The surface covered by this nanobody was a largely helical face of the MarR family transcriptional regulator for hemolysin from Fournierella massiliensis. All structures and binding outcomes described here came from computation rather than experiment.

Target sequence: MELVNGLRVITRFYDTQRRAVCRRLGISQMEFDILVFLHNNPGRDTARDIVALRGLPKSNVSQAVEVLMGKGMLARRQDAEDRRRVHLSLTEEADRLMPELLAAQQTFWEQAFRDFSAEDAACFAALYGRIVNNLAGKGENRNE

Starting binder sequence: EVQLVESGGGLVQAGGSLRLSCVASGIDLSKYSFAWYRQPPGNERDWVATIYKSESVYADSVKGRFTVSRDNAKNTLYLQMNSLEPEDTATYYCWDNNFLIWGQGTLVTVSS

The two are predicted to dock like this:
Amino acid sequence: MELVNGLRVITRFYDTQRRAVCRRLGISQMEFDILVFLHNNPGRDTARDIVALRGLPKSNVSQAVEVLMGKGMLARRQDAEDRRRVHLSLTEEADRLMPELLAAQQTFWEQAFRDFSAEDAACFAALYGRIVNNLAGKGENRNE
Amino acid sequence: EVQLVESGGGLVQAGGSLRLSCVASGIDLSKYSFAWYRQPPGNERDWVATIYKSESVYADSVKGRFTVSRDNAKNTLYLQMNSLEPEDTATYYCWDNNFLIWGQGTLVTVSS
Repeated sequence: MELVNGLRVITRFYDTQRRAVCRRLGISQMEFDILVFLHNNPGRDTARDIVALRGLPKSNVSQAVEVLMGKGMLARRQDAEDRRRVHLSLTEEADRLMPELLAAQQTFWEQAFRDFSAEDAACFAALYGRIVNNLAGKGENRNE
Repeated sequence: EVQLVESGGGLVQAGGSLRLSCVASGIDLSKYSFAWYRQPPGNERDWVATIYKSESVYADSVKGRFTVSRDNAKNTLYLQMNSLEPEDTATYYCWDNNFLIWGQGTLVTVSS
């Protein structure tokens, strides 16, 4: 199977899973993505990080962040050393929704890795990591 | 290495109760979300419950009867199952999607 076509299958299935949960909870798919991203990527907590890692338009991310802040699900904190850098954090209100968001993501991964042994899952993670390293570019020694 | 070990399964009569345990090693239970799944005989694995911090969510079929909890000091996840029904018969698994691992499962059999 060609790698790009396989990624489309994976992405399409994940989109379908998210759509149902988002409709039930009254949040957009962008809002879902931001909340789950912040949970899954400790230390990657700026709008810039979300844009870079999700490949999404900066204006759409900024707009969704403002909506989530208006809903009380995100809080902002100015960076101690760079006042132009703003960090985002999940609030208690976001934590109340998080189990339901995570359940959708967990079910997706369970279906994707169904019948995988622990050995096969570890092998996949290692090989996938090598692909990510190659694509993240030269100088994988990032300042994080 | 990350490992999850389920235990506490067994044979129980309908209406009874059982508490399952999932002992985690190589991963800090307090920092991640975990889920219980079950696989009835001859059927696909179904989601049961998810816990994150002090929050939890349950499948409709177990709401009000099952409670998930954890003991961070023992790095152990629990599933308290009350008012058990024959339909709850399954092998129960704990799961962590951050490391893509399953436990070996523990069998619960509910007799009528």

Residues are numbered sequentially along each chain, not by an antibody scheme, and belong to the binder unless marked as the target's. At the start, CDR2 lay against target H39 and the helix around target P99, while CDR3 met target W109. S33 and T50 hydrogen-bonded to target Q106, and framework residues reached target A103, T107, E110 and R114. Each step began from the best design so far, the current lead.

Under the first replacement, F34L, the interface was predicted to become stronger. This CDR1 residue only grazed target Q106 before and after, and L100 lost its contact with target W109, so the contacts did not explain the gain. The F34L design became the current lead.

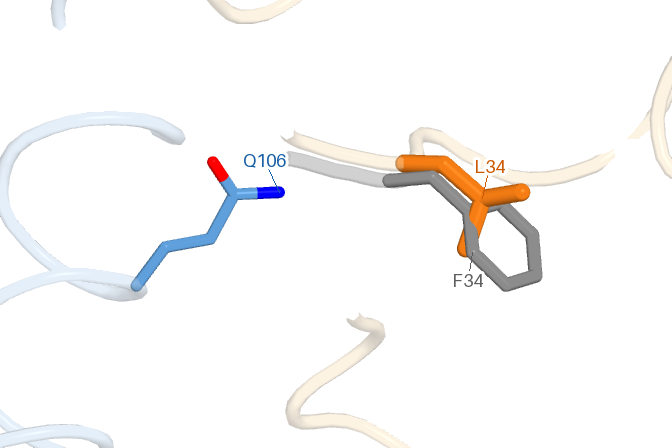
F34L is shown near target Q106, with the old side chain gray, the new one orange and the target residue blue. Dashes in these pictures mark polar contacts in a single prediction; the text goes by what most predictions agree on, which may be fewer bonds.

The S33L form was predicted to grip the target far less tightly. S33 had lightly touched target H39, L102 and Q106, whereas the variant could not be placed reliably on the target. Leucine was probably too bulky for that space, and serine stayed.

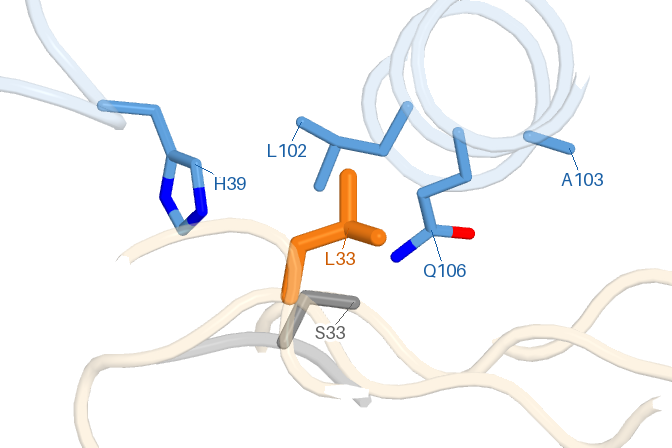
S33L is laid onto the earlier pose beside target H39, L102 and Q106.

With L34D, the modelled association deteriorated sharply, leaving no dependable bound structure. Since L34 hardly met the target, the charge may instead have disturbed the nanobody's own core, toward which this position usually points.

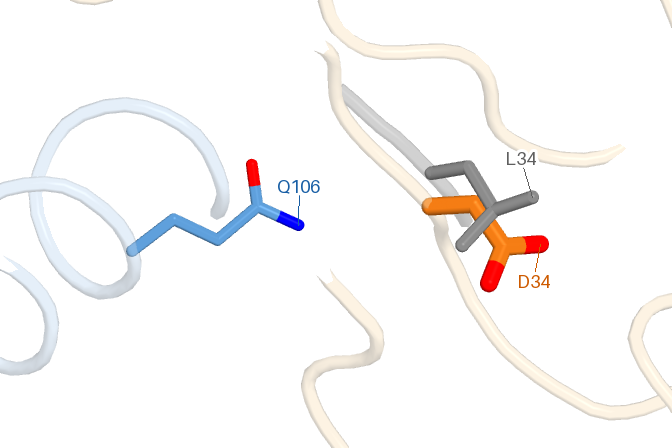
L34D is shown beside target Q106.

The N97Y variant was predicted to be a much weaker binder than the current lead. N97 in CDR3 had rested against target Q106 and W109. The variant had no convincing placement, perhaps because a large ring could not fit against those residues.

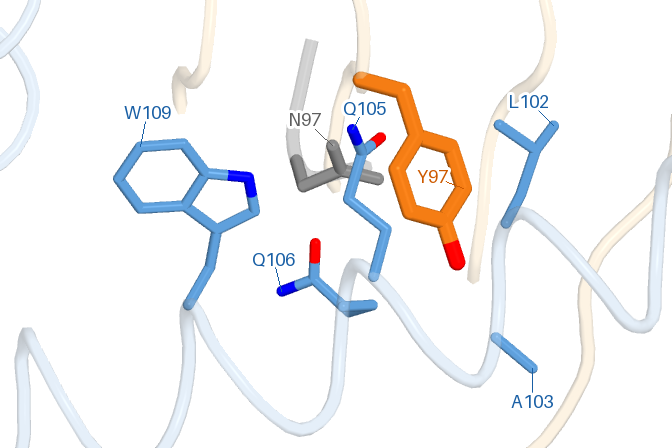
N97Y is shown with target Q105, Q106 and W109.

With V57F, the computed complex seemed far more loosely bound, and its geometry became uncertain. V57 in CDR2 had sat against target P99 and E100, where the helix probably left too little clearance for phenylalanine.

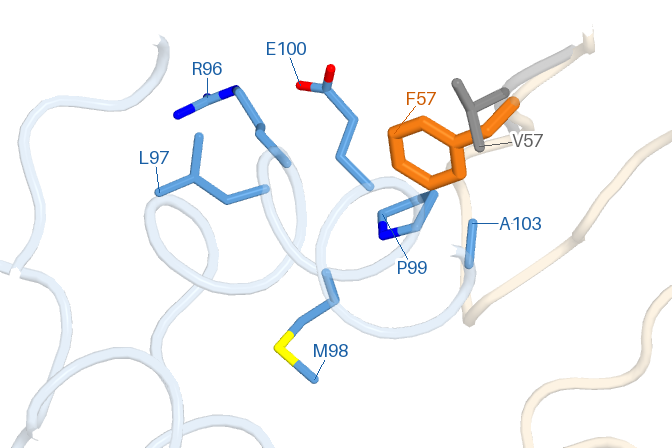
V57F is superimposed on the earlier pose near target P99, E100 and A103.

Under L34N, the predicted interface became much weaker, with no reliable binding mode. Neutral asparagine fared like aspartate, suggesting that the loss of hydrophobic character mattered more than charge. L34 was retained.

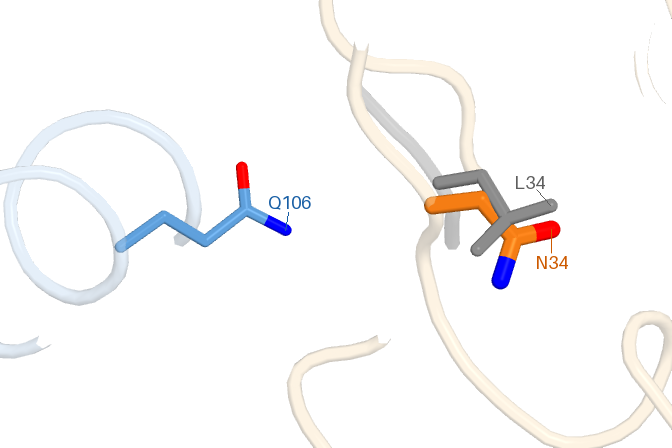
L34N is shown next to target Q106.

The form carrying Y52N, K53D and L100M was expected to hold the target far less tightly. Y52 had spanned target H39, D95, M98, P99 and L102, K53 had made a salt bridge with target D95, and L100 had touched target F113 and A121. No trustworthy complex emerged. Losing the ring and setting an acid beside target D95 were both plausible causes, but this step could not separate the three replacements.

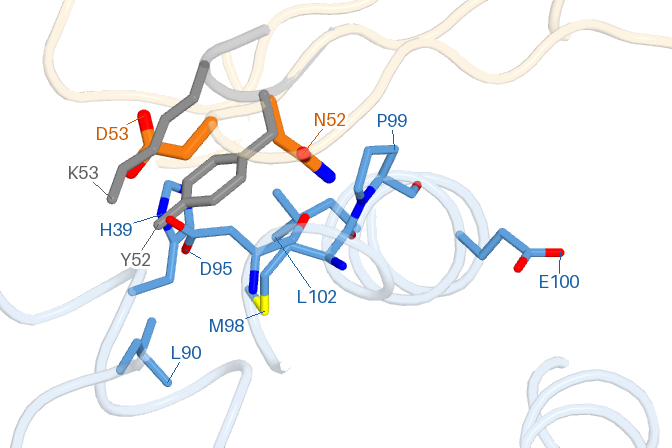
Y52N and K53D are laid onto the earlier pose near target H39, D95 and M98.

With Y52L alone, the predicted association worsened greatly, and the binder's position became uncertain. Hydrophobicity apparently was not enough here, as leucine lacked the broad, flat ring that had reached from target H39 to the helix bearing target M98 and P99.

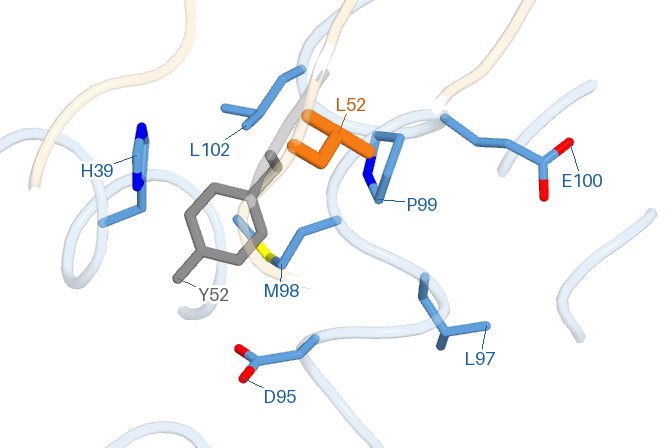
Y52L is superimposed on the earlier pose among target H39, D95, M98, P99 and L102.

The E55Y variant was predicted to be a much stronger binder than the current lead. Glutamate had touched target R96 and P99. Tyrosine kept those contacts, added packing against target E92 and D95, and hydrogen-bonded to target E92. It probably helped both by covering more helix and by removing a negative charge near two target acids. E55Y was carried forward with F34L.

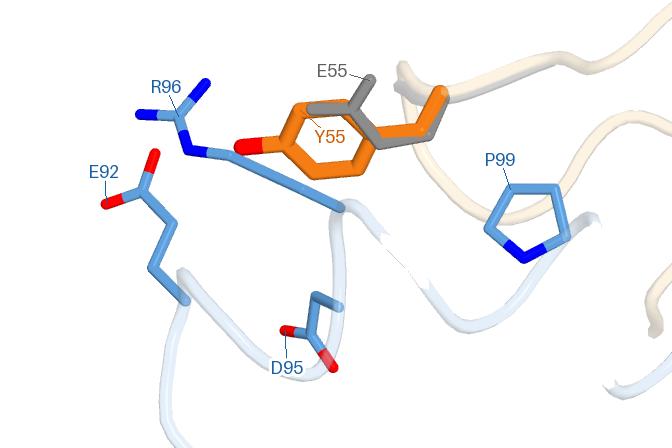
E55Y is shown with target E92, D95, R96 and P99.

With S33Q, Y52Q and Y55Q, the modelled complex seemed much looser and had no well-defined arrangement. In the current lead, S33 touched target L102 and made a backbone hydrogen bond with target Q106, while both tyrosines lay over target D95 and P99. Flexible glutamines may have replaced the rings poorly or crowded position 33.

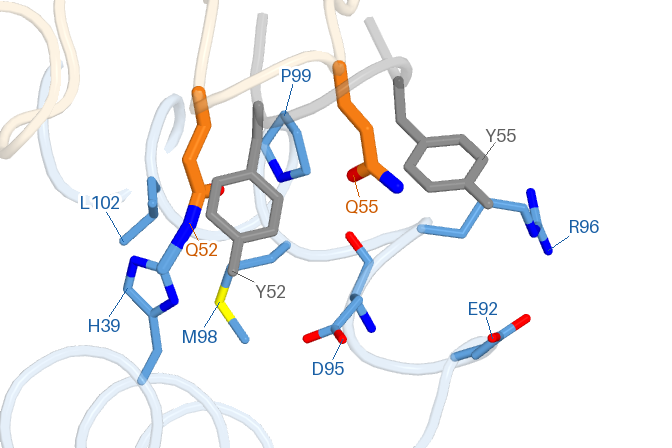
Y52Q and Y55Q are shown near target H39, E92, D95 and P99.

Under S54K, the predicted interface became neither appreciably stronger nor weaker. Serine had made no lasting target contact, while lysine formed a salt bridge with target E92. Such a pair may barely repay the cost of shedding water and immobilizing a long side chain. The replacement was not kept.

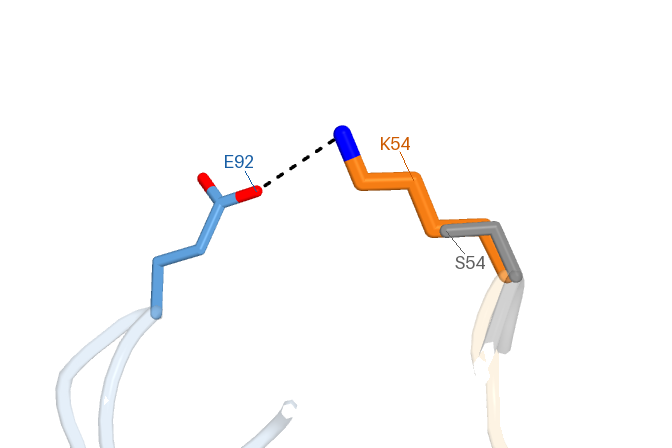
S54K is shown beside target E92.

The form combining S33A, S56A and V57A was predicted to grip more tightly. A33 preserved the contact with target L102 and the backbone hydrogen bond with target Q106, A56 still only brushed target P99, and A57 still met target P99 and E100. Alanines may have seated more easily against the helix, but the unchanged contacts neither explained the gain nor singled out a replacement. All three entered the current lead.

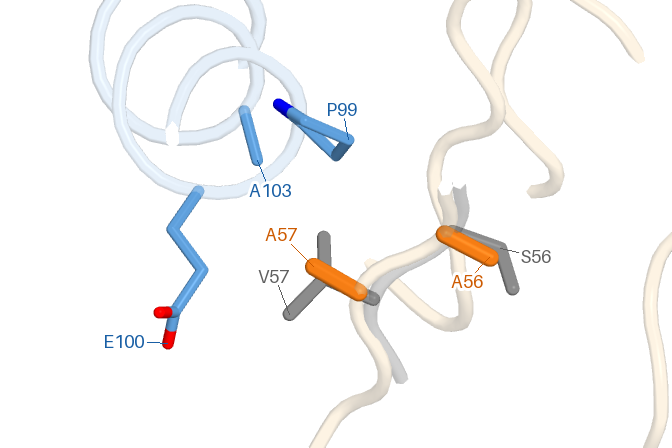
V57A and S56A are shown with target P99, E100 and A103.

With T50Y, the computed association deteriorated severely. Tyrosine kept threonine's contact with target P99 and reached target L102 and A103, but gave up the hydrogen bond to target Q106. A33 lost its contacts with target L102 and Q106, and Y37 lost its bond to the backbone of target T107. The ring seemed to have wedged its neighbours away, and a new hydrogen bond from N97 to target N40 did not compensate.

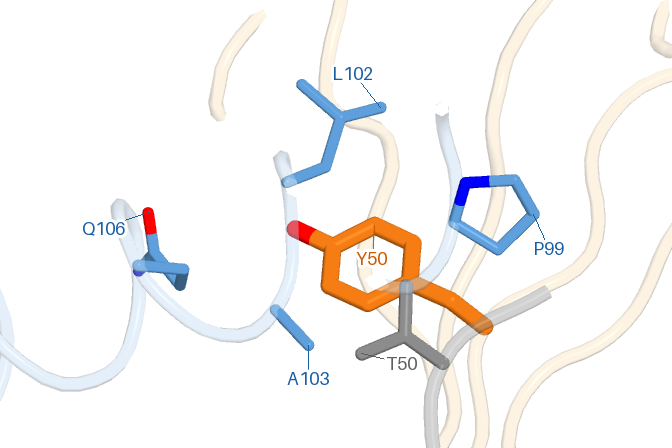
T50Y is shown among target P99, L102, A103 and Q106.

The variant with A33V, Y55H and D96G was predicted to bind much more weakly than the current lead. V33 and H55 kept their predecessors' contacts, but glycine lost the hydrogen bond from D96 to target Q106. W95 also parted from target E110, and N97 from target W109. This suggested a loosened CDR3, although D96G was never tested alone.

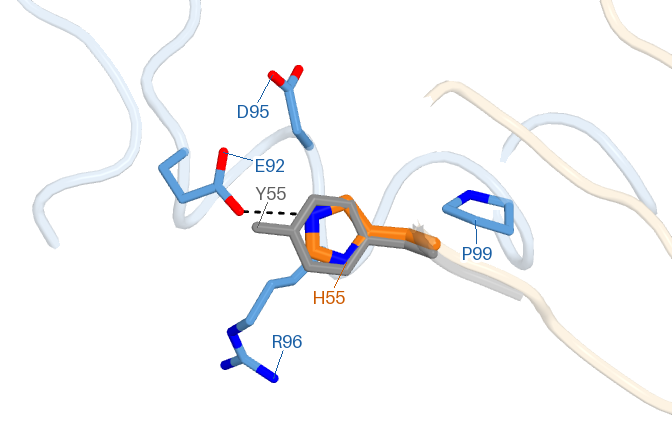
Y55H is shown with target E92, D95, R96 and P99.

With Y52V, N97R and I101V, the modelled complex seemed more loosely bound. R97 still touched target W109, and V101 still touched target A118. V52, however, retained only target M98 and P99, losing the tyrosine's wider packing and its hydrogen bond to target H39. D96 also lost its bond to target Q106. The missing ring was a likely contributor, though its effect was not isolated here.

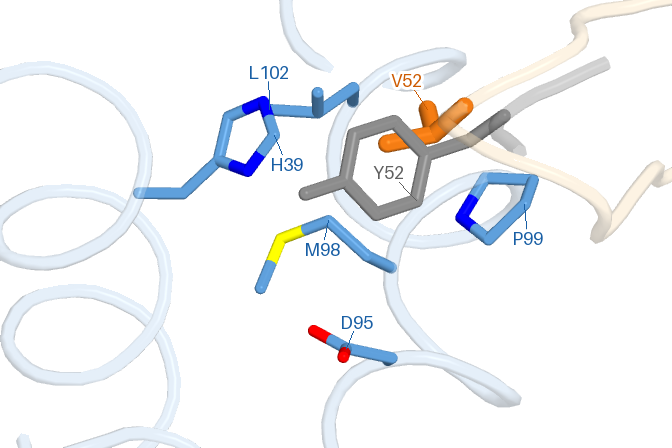
Y52V is shown among target H39, D95, M98, P99 and L102.

Under T50D, the interface was predicted to become far weaker. Aspartate stayed against target P99 but traded the hydrogen bond to target Q106 for one to the backbone of target A103. D96 lost its own bond to target Q106, and Y52 left target L102. New packing of N97 against target Q106 and L100 against target W109 did not offset these losses, suggesting that the charge had upset an important polar network.

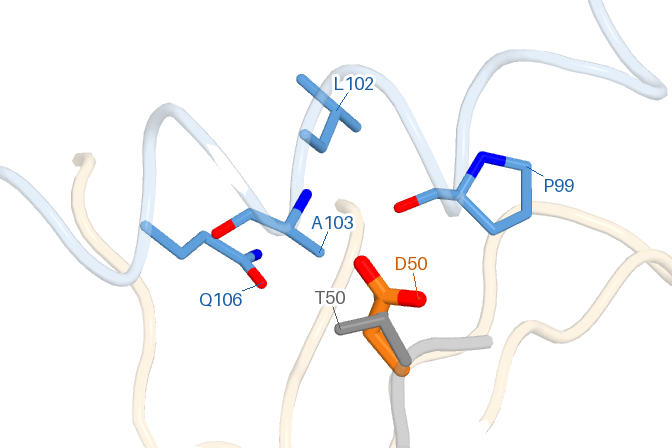
T50D is shown with target P99, L102, A103 and Q106.

The form bearing A35S, Y55L and L100E was expected to grip far less tightly, and it could not be positioned with confidence. A35 had only skimmed target Q106, Y55 had hydrogen-bonded to target E92, and L100 had rested on target A121 and A122. Leucine could not supply tyrosine's hydroxyl, and glutamate probably suited the alanine patch poorly, but their separate effects remained unknown.

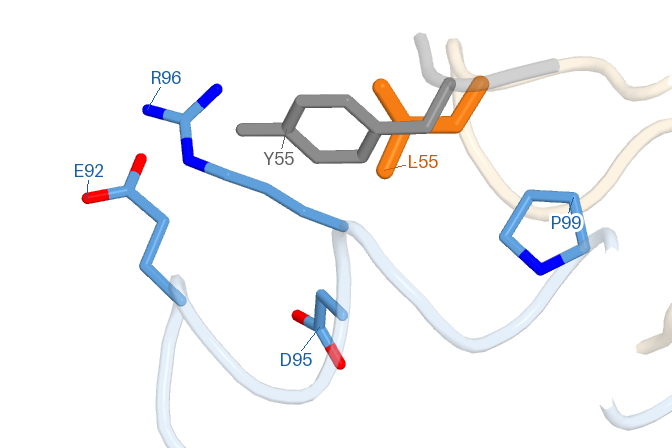
Y55L is shown near target E92, D95, R96 and P99.

The best design overall carried S33A, F34L, E55Y, S56A and V57A. It was predicted to bind far better than the starting nanobody, with a confidently modelled interface.

Final binder sequence: EVQLVESGGGLVQAGGSLRLSCVASGIDLSKYALAWYRQPPGNERDWVATIYKSYAAYADSVKGRFTVSRDNAKNTLYLQMNSLEPEDTATYYCWDNNFLIWGQGTLVTVSS

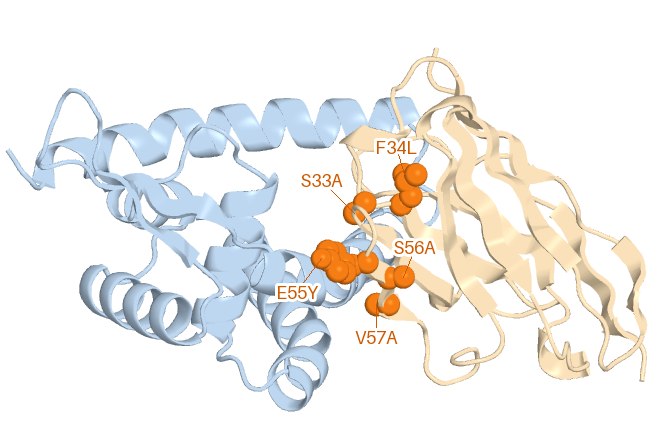
The final complex is shown with the target pale blue, the binder pale orange and the side chains that differ from the start as orange spheres.

Taken together, the predictions favored tyrosines at positions 52 and 55, lying across target D95 and P99 and hydrogen-bonding to target H39 and E92 respectively, with K53 paired to target D95. They also favored an intact network around target Q106, supplied by T50, D96 and the backbone at position 33. Small residues suited positions 33 and 57, and leucine was the best residue tried at 34. Y37, E44, R45, W47, W95 and W102 covered the target from A103 to R114, but were never varied.

The predictions disfavored bulky side chains at 33, 50, 57 and 97, polar ones at 34, an acid at 50, and loss of the ring at 52. The preferred binder placed aromatic rings where they could lie along the target helix and kept side chains compact where that helix came close.